How can a binder grip a surface where charged side chains, which are costly to strip of water, lie beside nonpolar ones? This site on prefoldin subunit beta from Pyrobaculum neutrophilum combines a helix rich in glutamate and lysine with hydrophobic residues and a neighboring strand.

Target: MAQIPPSLQDLVNRFNQAQAQLQSVLLRKQQYEAELKEVEKALAEIEKLPQDAKIYKSVGNFLIPQTKDAALQELKERKELLELHAKTLTRQESMLREQIDKLRDEINKELGKLRGGAQEAAKGGS

Starting nanobody: DVQLVESGGGLVQPGGSLRLSCAASGFTSSISRMGWFRQAPGKEREFIGSIYVRSGIIFYAVSEKGRFTISRDNSKNTLYLQMNSLRPEDTAVYYCAAGLLEDEDLDKWYWGQGTLVTVSS

Folding the sequences together gives this model.
């Protein structure tokens, strides 16, 4: 079997690792953005409720009662945290996409060297 | 498409308890909110309560008096309604419904076929 150069194998390993990291970042970003939309809808709904409305939060196996004011305060704080997480993940996504593009270019360059080398050997050896 | 299947309805004596289940299947990753409704004979469909699935925030109808509890098993996409201290006036068809992240109108929610709860001596 032909051996893959160690430098190319390292580039491919790093490319695969960066791709896996990007997929993880994209999944987490989607999850935060979906929860952010829900929190925004819940805030709008709570604002319209009477002051004595029953509001509960499901935490594991427990239902925690909340007053309207406490629920509003908690959800506003949660919204800020979700916005920060989404912004951070957007930055990480951009950095990973740039890293993947650079690794792809280097892999293609190394593959070109292997193909060029093989073609030159085949011509010389005829 | 989302499919909802309610179960757990039946005949129960006044003062009894029932636990209803609603299993969601199909394209469930887009579900944002699930809720319970009921419709007694000759009456309009009545909201009982709902849960935002990601935040876990639960809203009950203003008229709800604490006998009913909503919970959800996130790992199974299953919504529950625990009904305690049941009364004859709780006799109704109970419906599960689910709204997607982009949908605000109940007319665009997915609905189950309902499960009948009869409270009678």
């Amino acid at each position: 079997m032909a051996q893959i150069p160690p430098s190319l194998q390292d580039l491919v390993n790093r490319f695969n690792q960066a791709q896996a990291q990007l997929q993880s970042v994209l999944l987490r970003k989607q999850q935060y953005e979906a929860e952010l939309k829900e929190v925004e809808k819940a805030l709008a709904e709570i604002e319209k409720l009477p002051q004595d409305a029953k509001i509960y939060k499901s935490v594991g196996n427990f239902l925690i009662p909340q007053t309207k004011d406490a629920a509003l305060q908690e959800l506003k704080e949660r919204k800020e945290l979700l916005e920060l997480h989404a912004k951070t993940l957007t930055r990480q996504e951009s950095m990973l996409r740039e890293q993947i593009d650079k690794l792809r270019d280097e892999i293609n360059k190394e593959l070109g060297k292997l193909r060029g080398g093989a073609q030159e050997a085949a011509k010389g050896g005829s | 498409d989302v499919q909802l299947v309610e179960s757990g309805g039946g005949l129960v004596q006044p003062g009894g308890s029932l636990r209803l289940s609603c299993a969601a299947s199909g394209f469930t990753s887009s579900i944002s909110r699930m809720g319970w409704f009921r419709q007694a004979p000759g009456k309009e469909r009545e909201f009982i309560g709902s849960i935002y699935v990601r935040s876990g925030i639960i809203f009950y109808a203003v008229s709800e008096k604490g006998r009913f509890t909503i919970s959800r098993d996130n790992s199974k996409n299953t919504l529950y309604l625990q009904m305690n201290s049941l009364r004859p006036e709780d006799t109704a068809v109970y419906y599960c419904a689910a709204g997607l992240l982009e949908d605000e109108d109940l007319d665009k929610w997915y609905w189950g076929q309902g499960t009948l709860v009869t409270v009678s001596s």

All structures and binding effects described here are computed predictions, not laboratory measurements. Each mutant is compared with the template, the best design so far. Numbering is sequential along each chain, and residues belong to the nanobody unless marked as the target's.

## Mutant 1: I51S and Y52E

In CDR2, Ile51 makes no steady target contact, while Tyr52 lies against target Glu38, Lys41 and Ala42 and hydrogen-bonds to target Glu45. What do I51S and Y52E do?

Result: Predicted affinity is far lower, and no reliable pose emerges. Glu52 may be repelled by the target's glutamates, although Ser51 could also disturb the nanobody's fold.

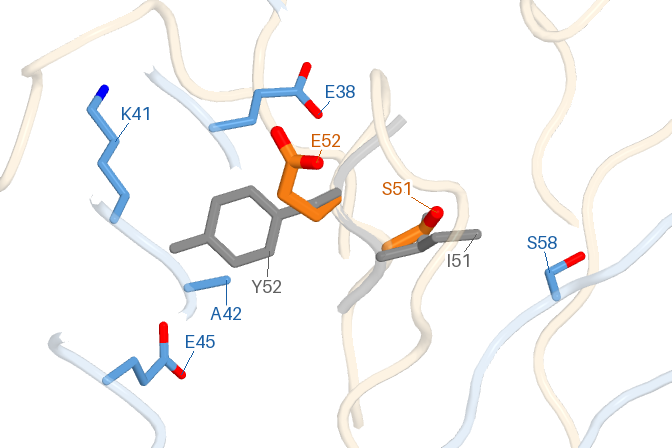
Y52E and I51S overlaid on the template pose near target Glu38 and Glu45, with old side chains gray, new ones orange and target residues blue. Here and below, any dashes link polar atoms that lie close in one sampled model; only those that persist from model to model count as bonds in the text.

## Mutant 2: S55F and I57P

Ser55 has a backbone hydrogen bond with target Glu38, and Ile57 touches target Lys57 and Leu75. How does CDR2 respond to S55F and I57P?

Result: The calculation strongly disfavors the pair and cannot place the nanobody confidently. Phenylalanine may crowd the helix, or proline may distort the backbone.

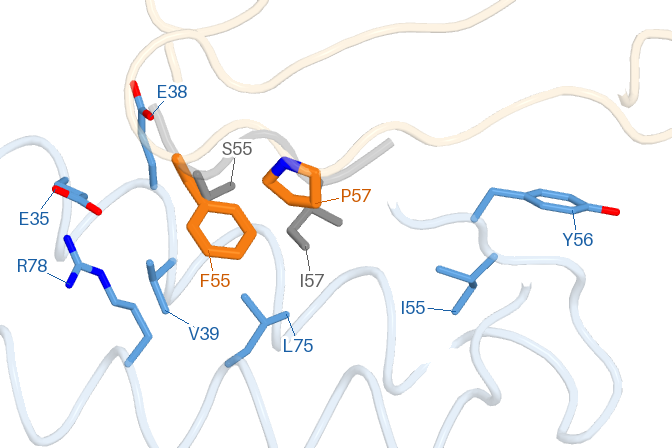
S55F and I57P near target Glu38, Tyr56 and Leu75.

## Mutant 3: E102F

Glu102 in CDR3 only grazes target Lys41. What happens when E102F exchanges its charge for an aromatic ring?

Result: The mutant ranks higher and becomes the template. Phe102 merely brushes target Lys37 and Lys41, so its own contacts do not explain the gain. New backbone hydrogen bonds may contribute, linking Tyr60 and Glu64 to target Lys54, and Asp103 to target Lys41.

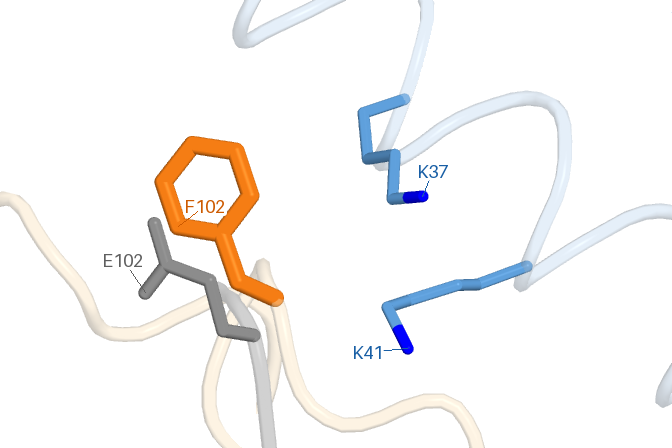
E102F beside target Lys37 and Lys41.

## Mutant 4: S55T and G56K

Ser55 has its backbone hydrogen bond with target Glu38, and Gly56 pairs backbone to backbone with target Ser58. What follows from enlarging both with S55T and G56K?

Result: Predicted affinity is higher, and both mutations enter the template. The backbone bonds persist. Thr55 adds a hydrogen bond to target Glu38 and nestles against target Glu38, Val39 and Leu75, while Lys56 leans on target Ser58. Threonine's hydroxyl and methyl plausibly suit this mixed surface, but either mutation could be responsible.

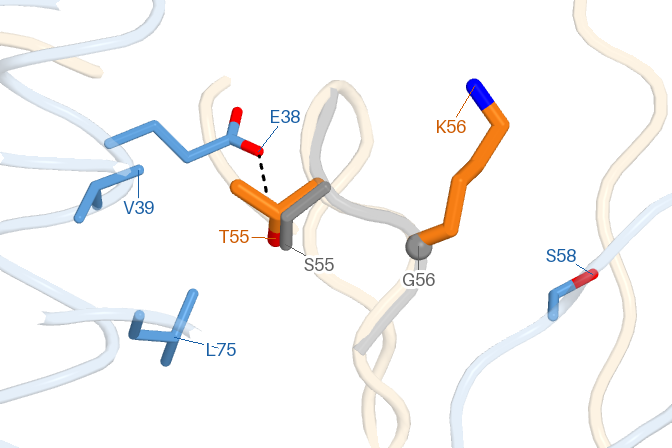
S55T and G56K with target Glu38, Val39, Ser58 and Leu75.

## Mutant 5: I58V and D103G

Ile58 touches target Tyr56 and pairs with its backbone, while Asp103 has a backbone hydrogen bond with target Lys41. Does trimming them with I58V and D103G matter?

Result: The pair is predicted to be neutral, so the template stays. Both bonds survive, probably because they need no particular binder side chain. Val58 also reaches target Leu63, while Glu104 loses a salt bridge to target Lys37.

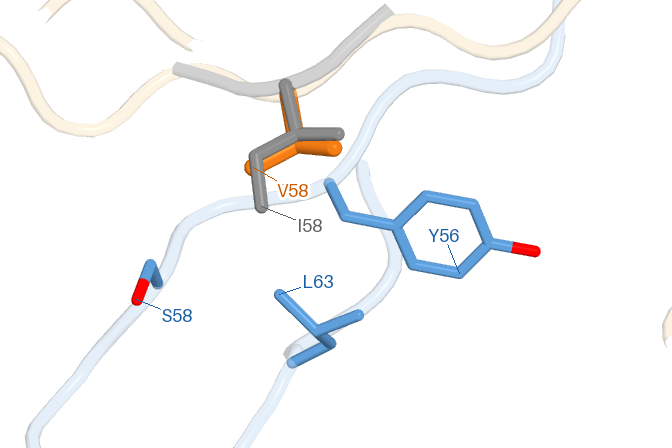
I58V near target Tyr56 and Leu63.

## Mutant 6: Y52K and D103Q

Tyr52 rests on the helix and bonds to target Glu45, and Asp103 has its backbone bond to target Lys41. How do Y52K and D103Q fare?

Result: By the model, this mutant is far less likely to bind and has no dependable pose. Lysine might seem to complement the glutamates, but both charges at position 52 have now accompanied large losses. The ring probably matters, though neither mutant isolates it.

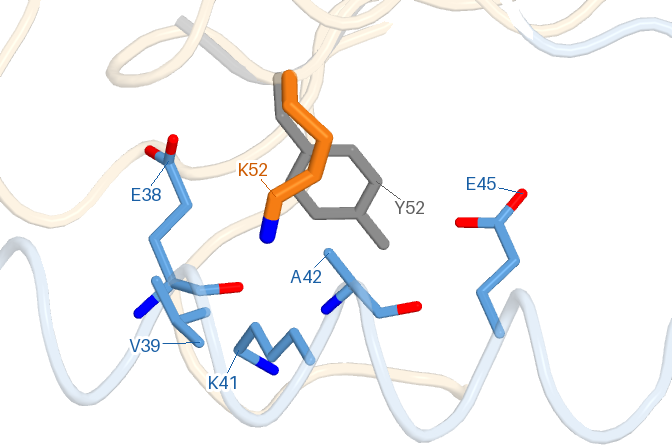
Y52K overlaid on the template pose near target Glu38, Ala42 and Glu45.

## Mutant 7: F59M and L101I

Phe59 in CDR2 contacts target Glu45, Ile46, Leu49 and Ile55, while Leu101 in CDR3 meets target Ala34, Lys37 and Glu38. What is the effect of F59M and L101I?

Result: Predicted affinity is about the same, and neither is kept. Met59 reaches the same residues, suggesting that a flexible nonpolar chain can replace this ring. Ile101 retains target Ala34 and Lys37.

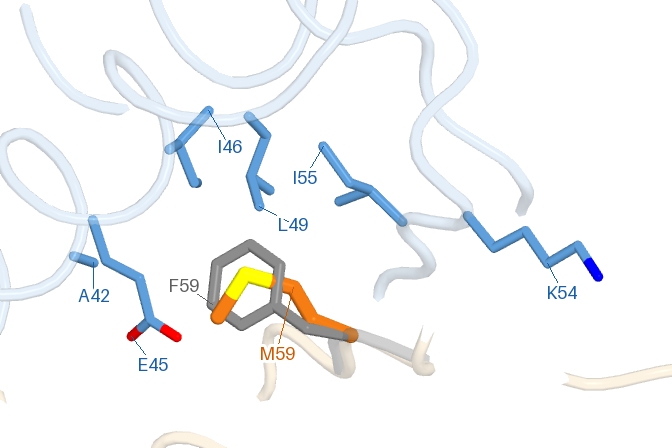
F59M among target Glu45, Ile46, Leu49 and Ile55.

## Mutant 8: S32Y and F102S

Ser32 in CDR1 skims target Glu38 and Lys41, and Phe102 skims target Lys37 and Lys41. What if S32Y adds one ring while F102S removes another?

Result: The calculation favors this mutant, which becomes the template. Tyr32 lies along target Glu38, Lys41 and Glu45 and hydrogen-bonds to the last, whereas Ser102 has no lasting contact. Tyrosine's reach across successive helical turns is a likely reason, although the two effects are not separated.

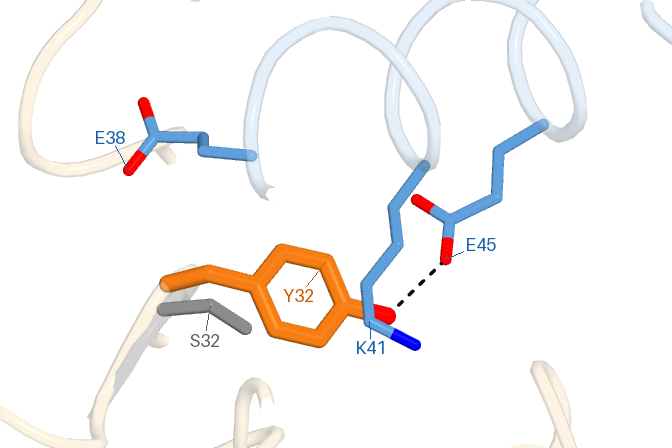
S32Y beside target Glu38, Lys41 and Glu45.

## Mutant 9: Y32R and K56D

Tyr32 now spans target Glu38, Lys41 and Glu45, and Lys56 pairs with target Ser58. How do the charge changes Y32R and K56D play out?

Result: The mutant ranks far lower, with no trustworthy pose. Arginine may not reproduce the ring's packing, and aspartate may be unwelcome near an acidic helix.

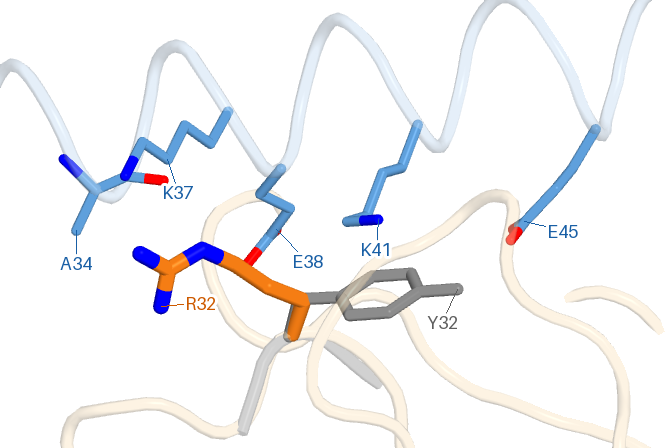
Y32R overlaid on the template pose near target Glu38, Lys41 and Glu45.

## Mutant 10: T55Q and F59D

In this template, Thr55 bonds to target Glu38 and touches target Leu75 and Arg78, while Phe59 rests on target Leu49. What comes of T55Q and F59D?

Result: They are predicted to be strongly deleterious, and the pose is unresolved. Aspartate would put a charge against a nonpolar patch, and glutamine may be too long for threonine's niche.

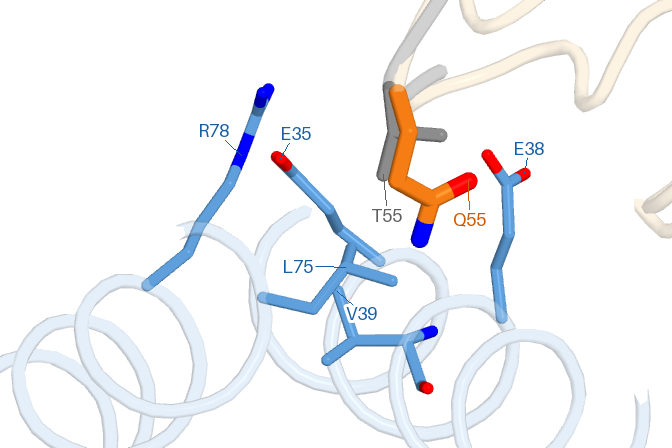
T55Q overlaid on the template pose near target Glu38, Leu75 and Arg78.

## Mutant 11: S30D and V53I

Ser30 in CDR1 has no stable target contact, and Val53 in CDR2 only grazes target Glu38. Do S30D and V53I shift the ranking?

Result: The rank hardly moves, and the template stands. The new residues engage the target as little as the old, which probably explains why.

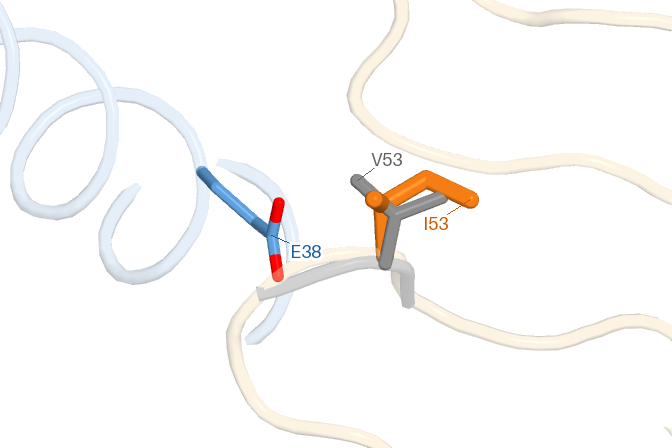
V53I beside target Glu38.

## Mutant 12: T55V

Thr55 has both backbone and side-chain hydrogen bonds with target Glu38. What happens when T55V replaces its hydroxyl with a methyl?

Result: The mutation is predicted to be neutral and is not adopted. Val55 loses the side-chain bond but keeps the backbone bond and the contacts with target Leu75 and Arg78. A compact, branched shape seems to matter more than the hydroxyl.

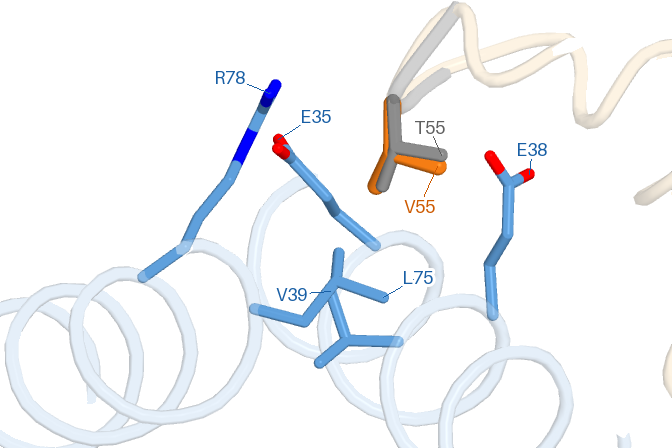
T55V among target Glu38, Leu75 and Arg78.

## Mutant 13: K56S

Lys56 touches target Ser58 and pairs with its backbone. What does K56S, which shortens the chain and removes its charge, do?

Result: By the model, binding is about as likely as before, so Lys56 stays. Ser56 makes the same contacts, suggesting that the positive charge is dispensable.

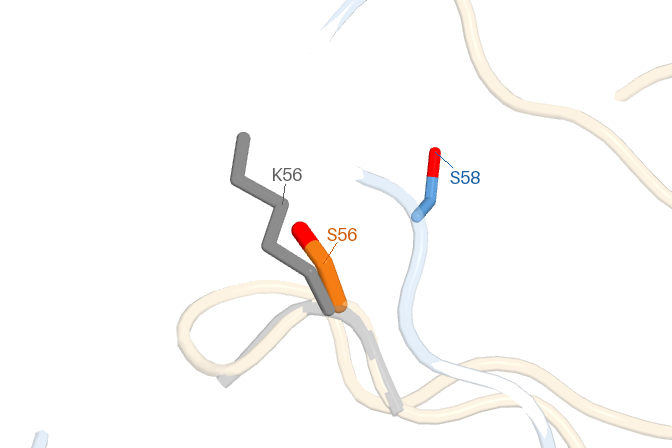
K56S beside target Ser58.

## Mutant 14: V53I and L106P

Val53 lightly touches target Glu38, and Leu106 in CDR3 lies against target Lys41 and Glu45. Where do V53I and L106P leave the design?

Result: It ranks about level with the template, which is retained. Ile53 gains a backbone hydrogen bond with target Glu38, while Pro106 only brushes target Lys48. Either leucine's contacts contribute little or the changes offset each other.

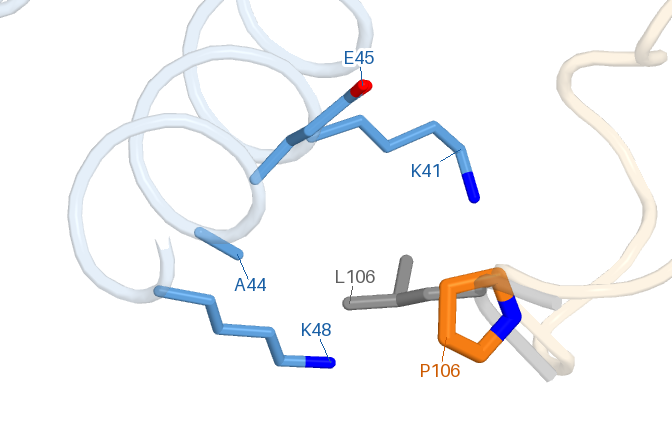
L106P near target Lys41, Glu45 and Lys48.

## Mutant 15: Y52I and I58Y

Tyr52 contacts target Glu38, Ala42, Glu45 and Ile46, with a hydrogen bond to that Glu45, and Ile58 pairs with target Tyr56. What if Y52I and I58Y swap their side chains?

Result: Predicted affinity is far lower. Ile52 reaches only target Glu38 and Ala42, and Thr55 loses its side-chain hydrogen bond. Tyr58 keeps the backbone pairing and touches target Leu63, so losing Tyr52 is the likelier cause.

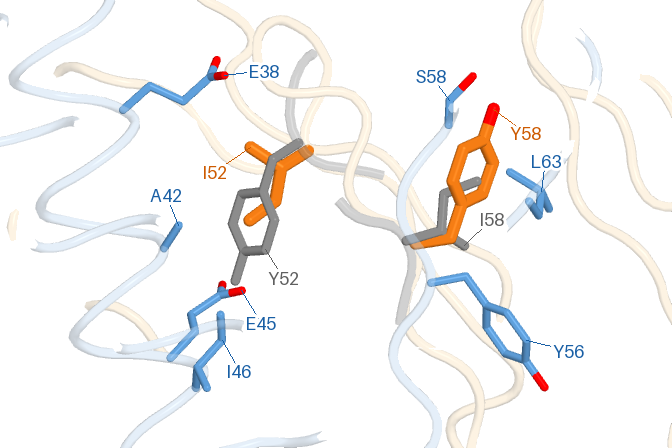
Y52I and I58Y with target Glu38, Ala42, Glu45, Tyr56 and Leu63.

## What the target wants

The best design is mutant 8, which carries S32Y, S55T, G56K and E102S and ranks far higher than the start.

Final nanobody: DVQLVESGGGLVQPGGSLRLSCAASGFTSSIYRMGWFRQAPGKEREFIGSIYVRTKIIFYAVSEKGRFTISRDNSKNTLYLQMNSLRPEDTAVYYCAAGLLSDEDLDKWYWGQGTLVTVSS

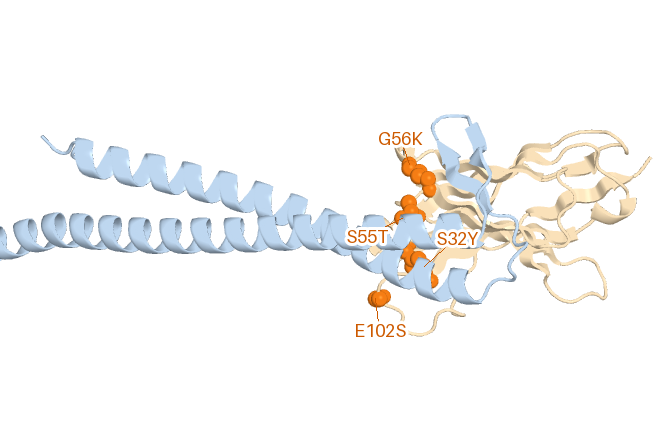
The final complex, with the target pale blue, the binder pale orange and side chains that differ from the start as orange spheres.

The predictions favor tyrosines at binder positions 32 and 52, covering the helix and hydrogen-bonding to target Glu45. Beside them, Arg33 and Arg54, which are never mutated, form salt bridges with target Glu45 and Glu38 respectively. Position 55 suits a compact threonine or valine, and position 59 a nonpolar phenylalanine or methionine.

Along the strand, binder positions 56, 58 and 60 pair with the backbone of target Ser58, Tyr56 and Lys54. Side chains have some freedom here, with lysine or serine accepted at 56 and isoleucine or valine at 58. CDR3 also tolerates several substitutions.

The calculation disfavors mutants that replace either helix-facing tyrosine, put a large residue at 55, or introduce proline at 57 or aspartate at 56 or 59. Each of these cautions rests on paired mutations, so the individual causes remain inferences.